Nanobody edits against ribosomal protein bS16

The nanobody covered a surface of helices, strands and loops on small ribosomal subunit protein bS16 from Candidatus Roizmanbacteria, where hydrophobic patches lie among charged side chains. All structures were modeled, so every effect on binding is a prediction, not a measurement.

Target sequence: MATTLRLFKIGKKGYHTFKIVAVDRRYKADGDYIEALGAYNPNVDPVAFELKKERFEYWTNKGAIISEGLGKLLKNKDIKKKL

Starting nanobody: QVQLVESGGGLVQPGGSLRLSCAASGSILFIGIMGWYRQAPGKQRELVAHIASFGLTDYADSVKGRFTISRDNAKNTVYLQMNSLKPEDTAVYYCNEKLRYEYDGEPGPERVYDSWGQGTQVTVSS

Numbering is sequential along each chain, not by an antibody scheme. Edited residues belong to the binder, and their contact partners to the target. Each mutant was made from and compared with the baseline, the best design up to that point.

Mutant 1. L29V shortened CDR1 Leu29, which had no steady target contact. Predicted affinity was neither raised nor lowered. The Val29 backbone hydrogen-bonded to target Lys75, while binder Phe30 lost target Lys80, changes that may have balanced out.

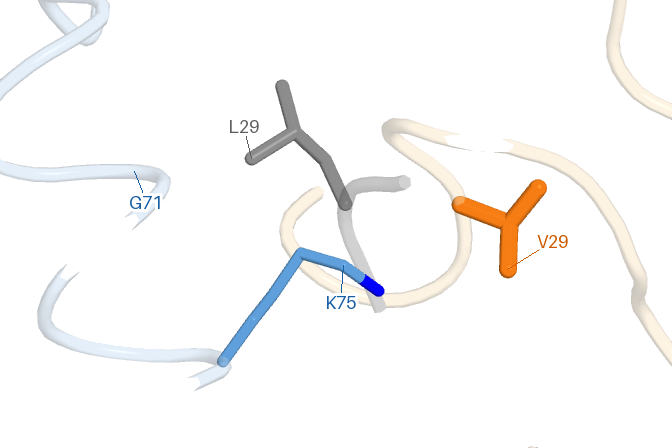
L29V beside target Gly71 and Lys75, with the old side chain gray, the new one orange and target residues blue. The close-ups each come from a single predicted structure, whose polar contacts are dashed; the text counts only contacts that most of the models share.

Mutant 2. S53T and F54H in CDR2 accompanied D104W and E110S in CDR3. Ser53 had grazed target Phe56 and Glu57, and Phe54 had nestled among Leu51, Lys53, Phe56, Glu57 and Leu83. Asp104 and Glu110 had formed salt bridges with target Arg6 and Arg25, respectively. The set was predicted to underperform the baseline by far. No reliable bound structure emerged; putting polar histidine into a largely hydrophobic pocket while removing those charges was plausibly too disruptive.

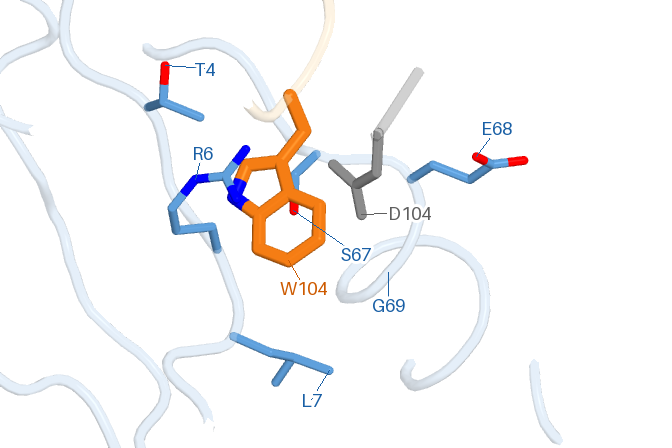
D104W laid onto the earlier pose, near target Arg6, Glu68 and Gly69.

Mutant 3. P109V replaced a CDR3 proline without a lasting target contact. Predicted affinity rose above the baseline, and the edit was carried forward. Val109 only brushed target Arg25, binder Leu29 reached Lys75, and binder Glu102 lost its salt bridge to Arg25. These contacts did not explain the gain, though removing proline may have let the loop settle more comfortably.

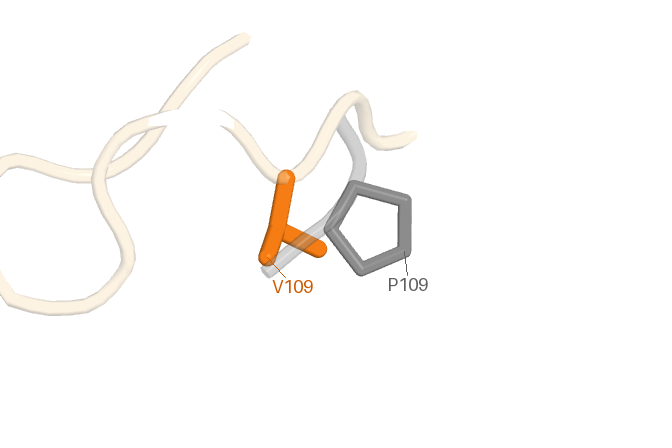
P109V, with no target residue near enough to be drawn.

Mutant 4. This mutant combined A52L, S53P, Y101L and E110V. Ala52 had rested on target Glu57, Ser53 had skimmed Phe56 and Glu57, Tyr101 had lain against Ile66 and Glu68, and Glu110 against Ile65. Relative to the baseline, predicted affinity was lowered. Leu52 reached target Asn61 while binder Ile33 lost it, Pro53 met Phe56, and Leu101 no longer covered Glu68. Crowding at 52 and loss of the ring at 101 were both possible causes.

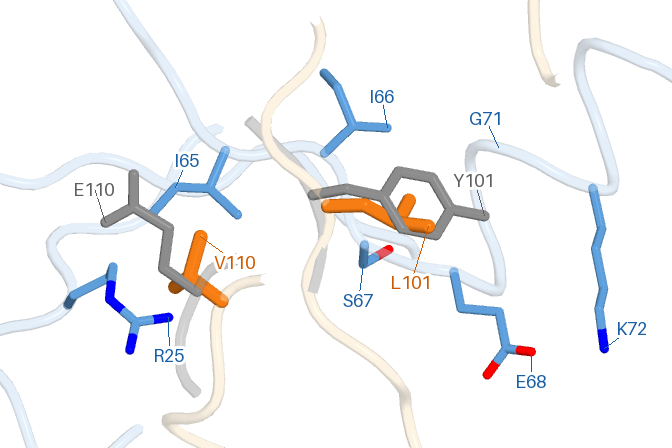
Y101L and E110V near target Arg25, Ile65, Ile66 and Glu68.

Mutant 5. A52L, Y101L and E110V, at the sites facing target Glu57, Ile66 and Ile65, were joined by E102M. Glu102 had formed a salt bridge with target Arg6 and backbone hydrogen bonds with Ile66 and Glu68. The set was expected to perform far below the baseline. Met102 kept the backbone bonds and touched target Thr4 and Arg25, but could not pair with an arginine's charge. This may have compounded binder Ile33's loss of Thr60 and Asn61.

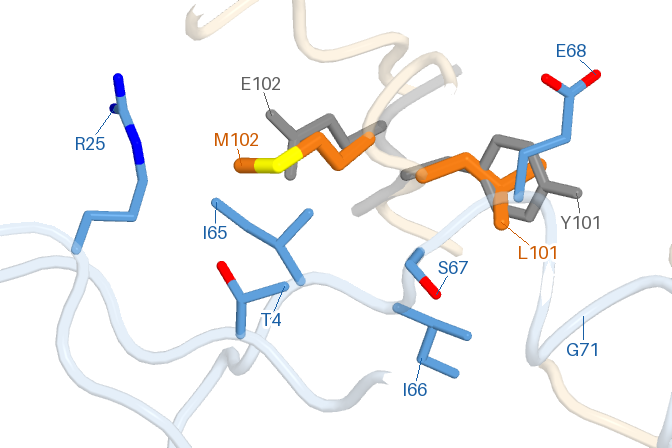
E102M and Y101L near target Thr4, Arg25, Ile66 and Glu68.

Mutant 6. The edits were L29W, Y101N, G108E and E110I. Leu29 had touched target Lys75, Tyr101 had covered Ile66 and Glu68, the Gly108 backbone had hydrogen-bonded to Arg25, and Glu110 had met Ile65. Predicted affinity sank far below the baseline. Trp29 found no stable partner, Asn101 retained only Ile66, and Glu108 merely grazed Arg25. Backbone bonds from binder Glu102 and Asp104 to target Glu68 were also lost, suggesting a less well seated CDR3.

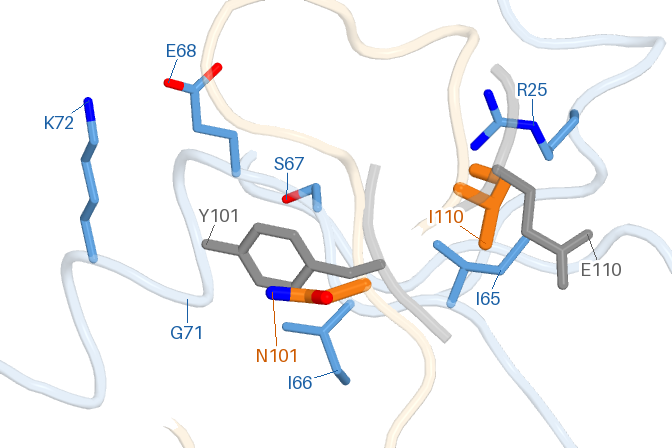
Y101N and E110I near target Arg25, Ile65, Ile66 and Glu68.

Mutant 7. F30P replaced the CDR1 ring that had leaned on target Leu74 and Lys80. Modeled affinity was lowered relative to the baseline. Pro30 touched only Lys75, presumably being too short to cover the hydrophobic surface that phenylalanine had reached.

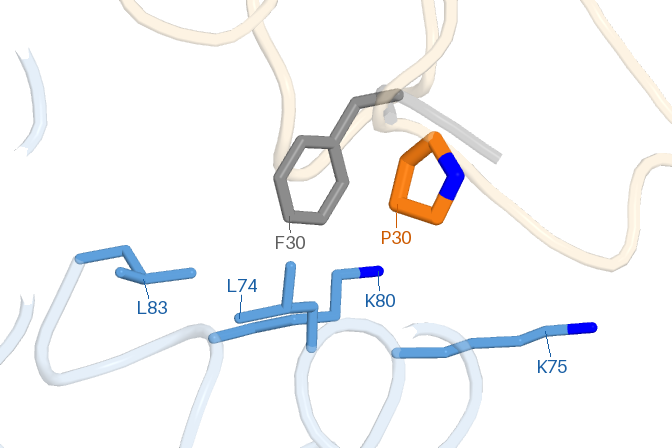
F30P near target Leu74, Lys75, Lys80 and Leu83.

Mutant 8. Y101L alone exchanged the tyrosine lying on target Ile66 and Glu68. It was predicted to underperform the baseline by a wide margin. Leu101 only skimmed the target from Ile65 to Glu68, and neighboring binder Arg100 lost its packing against Gly63. A branched aliphatic side chain apparently could not replace a broad, flat ring here.

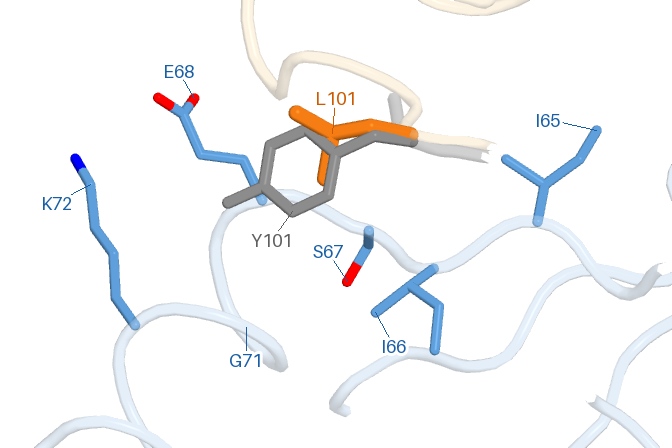
Y101L beside target Ile65, Ile66, Ser67 and Glu68.

Mutant 9. L29E introduced an acid where leucine had touched target Lys75. Predicted affinity fell below the baseline. Glu29 formed a salt bridge with Lys75, but binder Phe30 came away from Leu74 and Lys80. An ion pair at the interface edge, competing with water, probably did not repay the lost packing.

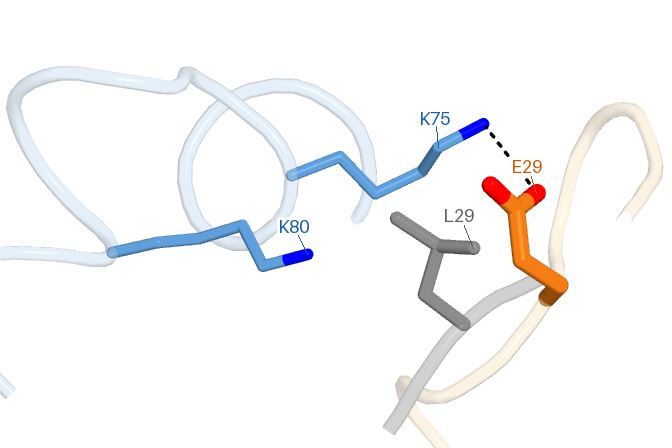
L29E near target Lys75 and Lys80.

Mutant 10. I31F, F54Y, Y101F and Y103L were combined. Ile31 had contacted target Ile66 and Leu74, Phe54 had filled the pocket around Phe56, and both tyrosines had rested on Glu68, with Tyr101 also on Ile66. Predicted affinity was greatly lowered. The complex could not be modeled with confidence. Extra bulk at 31 or a hydroxyl in the pocket might have interfered, but no edit was isolated.

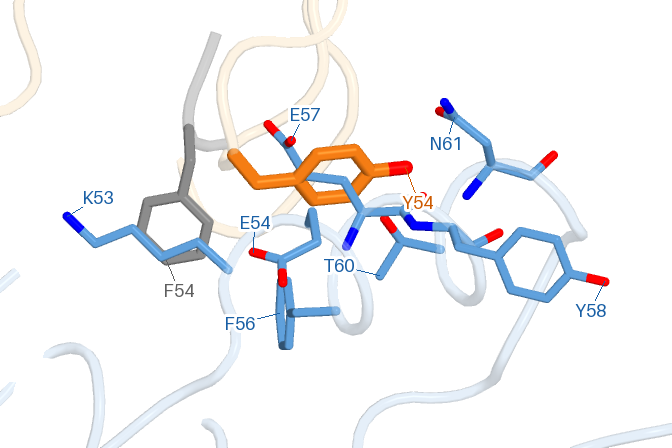
F54Y laid onto the earlier pose, near target Lys53, Phe56 and Glu57.

Mutant 11. L29V was applied to the current baseline, in which Leu29 contacted target Lys75. It was predicted to match that baseline. Val29 scarcely reached Lys75, and binder Phe30 and Ile31 lost Lys80 and Leu74, respectively. Evidently some CDR1 contacts could shift at little cost.

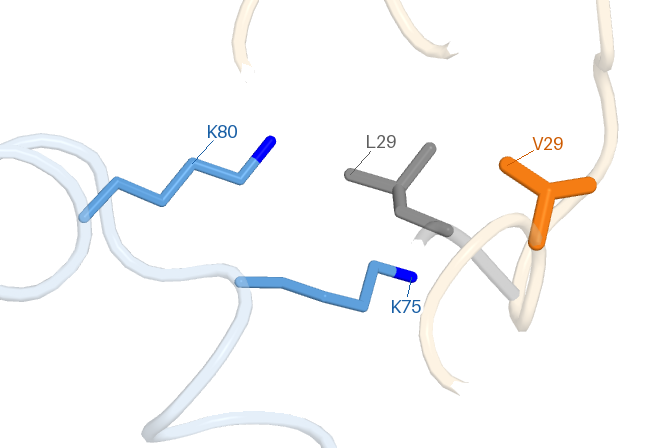
L29V near target Lys75 and Lys80.

Mutant 12. L56I altered a CDR2 leucine that had packed against target Glu57 and hydrogen-bonded to it through the backbone. Expected affinity dropped below the baseline. Ile56 preserved both interactions, yet binder Phe30 lost Leu74 and Lys80, and Ile33 lost Thr60. Branching closer to the backbone may have shifted how the binder sat.

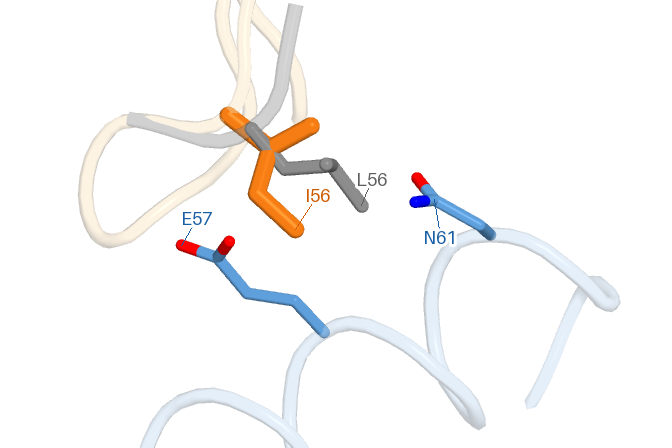
L56I beside target Glu57 and Asn61.

Mutant 13. This mutant carried L29R, I33M, Y101N and G108L. Leu29 had met target Lys75, Ile33 had met Thr60 and Asn61, Tyr101 had covered Ile66 and Glu68, and the Gly108 backbone had bonded to Arg25. Predicted affinity was sharply lowered, and no dependable binding arrangement was found. Losing the ring at 101 and placing a positive charge near Lys75 could both have contributed.

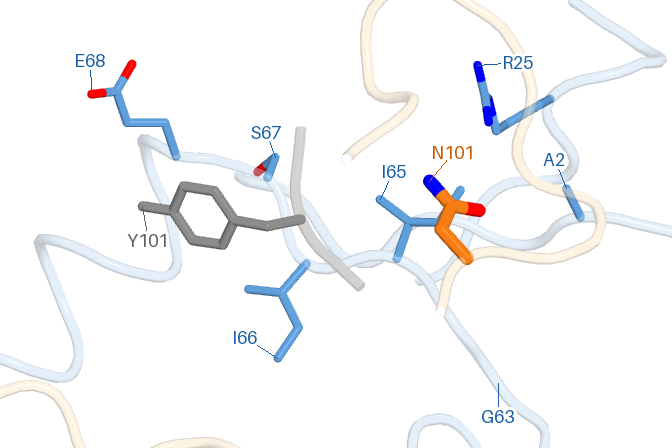
Y101N laid onto the earlier pose, near target Ile65, Ile66 and Glu68.

Mutant 14. Y101W enlarged the ring resting on target Ile66 and Glu68. It was predicted to perform about as well as the baseline, which was retained. Trp101 kept both partners and added Ser67 and Gly71, while binder Phe30 and Ile31 lost Leu74. The site seemed to accept another large aromatic, although wider coverage brought no net benefit.

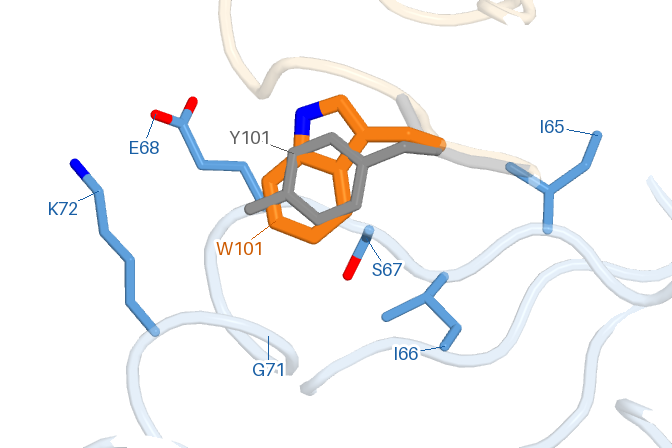
Y101W against target Ile66, Ser67, Glu68 and Gly71.

Mutant 15. A52G, S53P and D58N in CDR2 accompanied E110V. Ala52 had rested on target Glu57, Ser53 had grazed Phe56 and Glu57, Asp58 had lacked a steady partner, and Glu110 had touched Ile65. Predicted affinity climbed above the baseline, and all four edits were carried forward. Gly52 largely withdrew from Glu57 as Pro53 settled against it, Asn58 brushed Asn61, and binder Glu102 regained its salt bridge to Arg25. Val110 offered Ile65 a hydrophobic partner, and proline may have steadied CDR2, but no single edit could be credited.

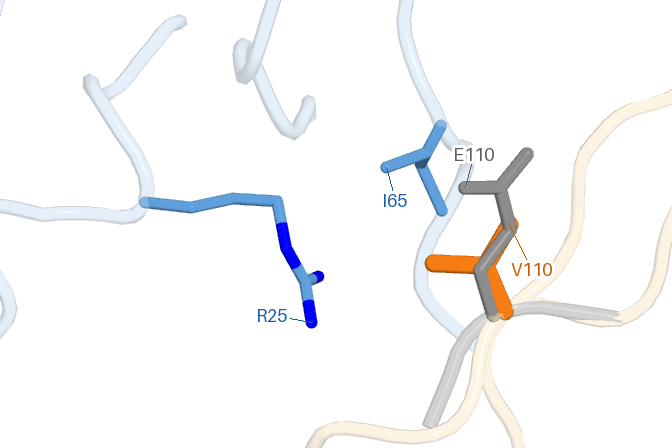
E110V near target Arg25 and Ile65.

Mutant 16. The edits were G52L, P53A, V109I and V110E. Gly52 had skimmed target Glu57, Pro53 had packed against it, Val109 had been without a steady contact, and Val110 had met Ile65. Modeled affinity was lowered. Ala53 made only glancing contacts, while Glu110 kept Ile65. Leu52 reached target Asn61 and binder Ile33 lost it, as in mutants 4 and 5, suggesting that leucine crowded this region.

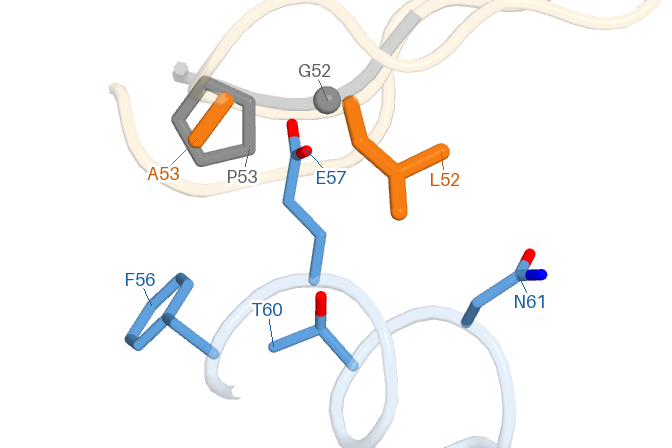
G52L and P53A near target Phe56, Glu57, Thr60 and Asn61.

Mutant 17. H50W, Y101S, Y103W and G108S were combined. His50 and Gly108 had lightly touched target Asn61 and Arg25, respectively; Tyr101 had covered Ile66 and Glu68, and Tyr103 had rested on Glu68. The set was predicted to trail the baseline by far. Trp50 packed against Asn61 and Ser101 hydrogen-bonded to the Ile66 backbone, but Trp103 hardly reached Glu68. The new contacts probably could not replace the tyrosines' coverage.

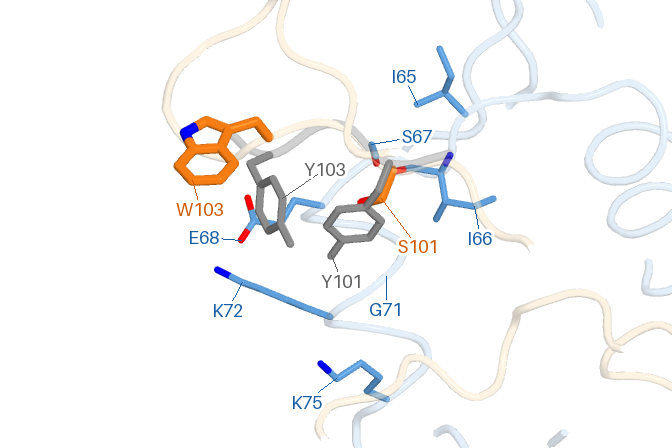
Y101S and Y103W near target Ile66, Ser67 and Glu68.

Mutant 18. Y101V placed a small branched residue where tyrosine had lain on target Ile66 and Glu68. Predicted affinity slipped plainly below the baseline. Val101 only grazed Ile65, Ile66 and Glu68, with no contact changes elsewhere, which again pointed to the value of a ring.

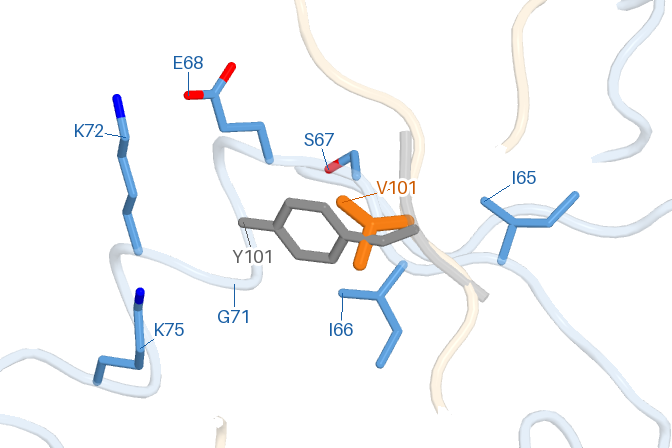
Y101V beside target Ile65, Ile66 and Glu68.

Mutant 19. The edits were I33L, L56N, E102N and Y103Q. Ile33 had contacted target Thr60 and Asn61, Leu56 had met Glu57, Glu102 had paired with Arg6 and Arg25, and Tyr103 had rested on Glu68. Predicted affinity was greatly lowered. Asn56 retained Glu57 and Asn102 kept its backbone bonds, but the salt bridges vanished, and Leu33 and Gln103 made only faint contact. Lost charge pairing and looser packing probably acted together.

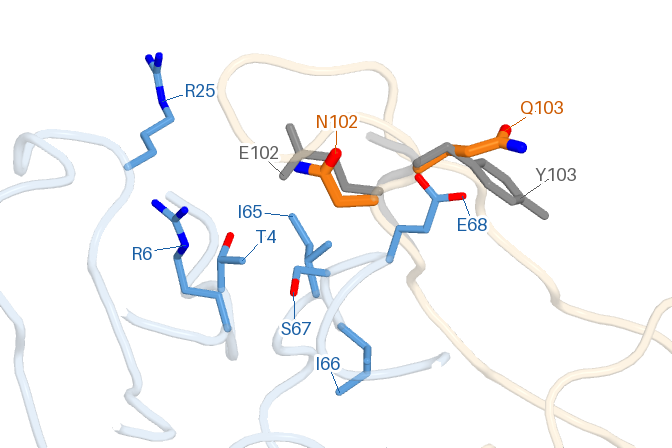
E102N and Y103Q near target Arg6, Arg25, Ile65 and Glu68.

The best design overall was mutant 15, carrying A52G, S53P, D58N, P109V and E110V. It had a confidently modeled interface and was predicted to bind far better than the starting nanobody.

Final nanobody: QVQLVESGGGLVQPGGSLRLSCAASGSILFIGIMGWYRQAPGKQRELVAHIGPFGLTNYADSVKGRFTISRDNAKNTVYLQMNSLKPEDTAVYYCNEKLRYEYDGEPGVVRVYDSWGQGTQVTVSS

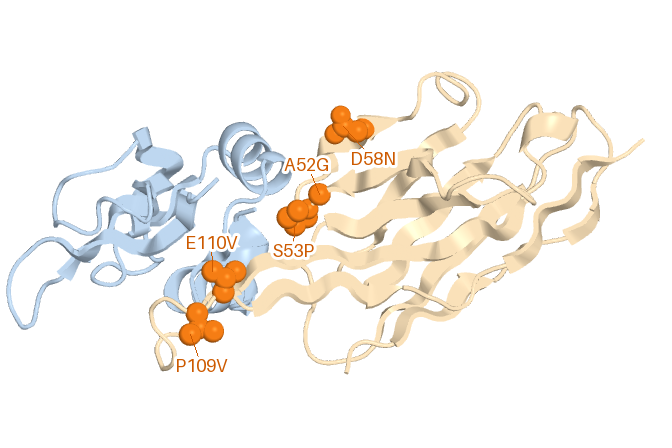
The final complex, with the target pale blue, the binder pale orange and side chains differing from the start as orange spheres.

The predictions favored a CDR3 that paired its backbone with target Ile66 and Glu68 through binder Arg100 and Glu102. They favored a large aromatic, tyrosine or tryptophan, at binder position 101. An acid at 102 facing target Arg6 and Arg25 and tyrosine at 103 also appeared useful, although both were changed only in combinations. Valine was preferred to proline at 109, and valine at 110 suited target Ile65.

In CDR2, the favored design kept Phe54 in the pocket around target Phe56, preserved backbone bonds from positions 54–56 to Glu57, and combined Gly52 with Pro53 and Asn58. In CDR1, binder Phe30 and Ile31 covered target Leu74, while Ile33 met Thr60 and Asn61. The predictions argued against aliphatic or small polar residues at 101, proline at 30, glutamate at 29, isoleucine at 56 and, less certainly, leucine at 52.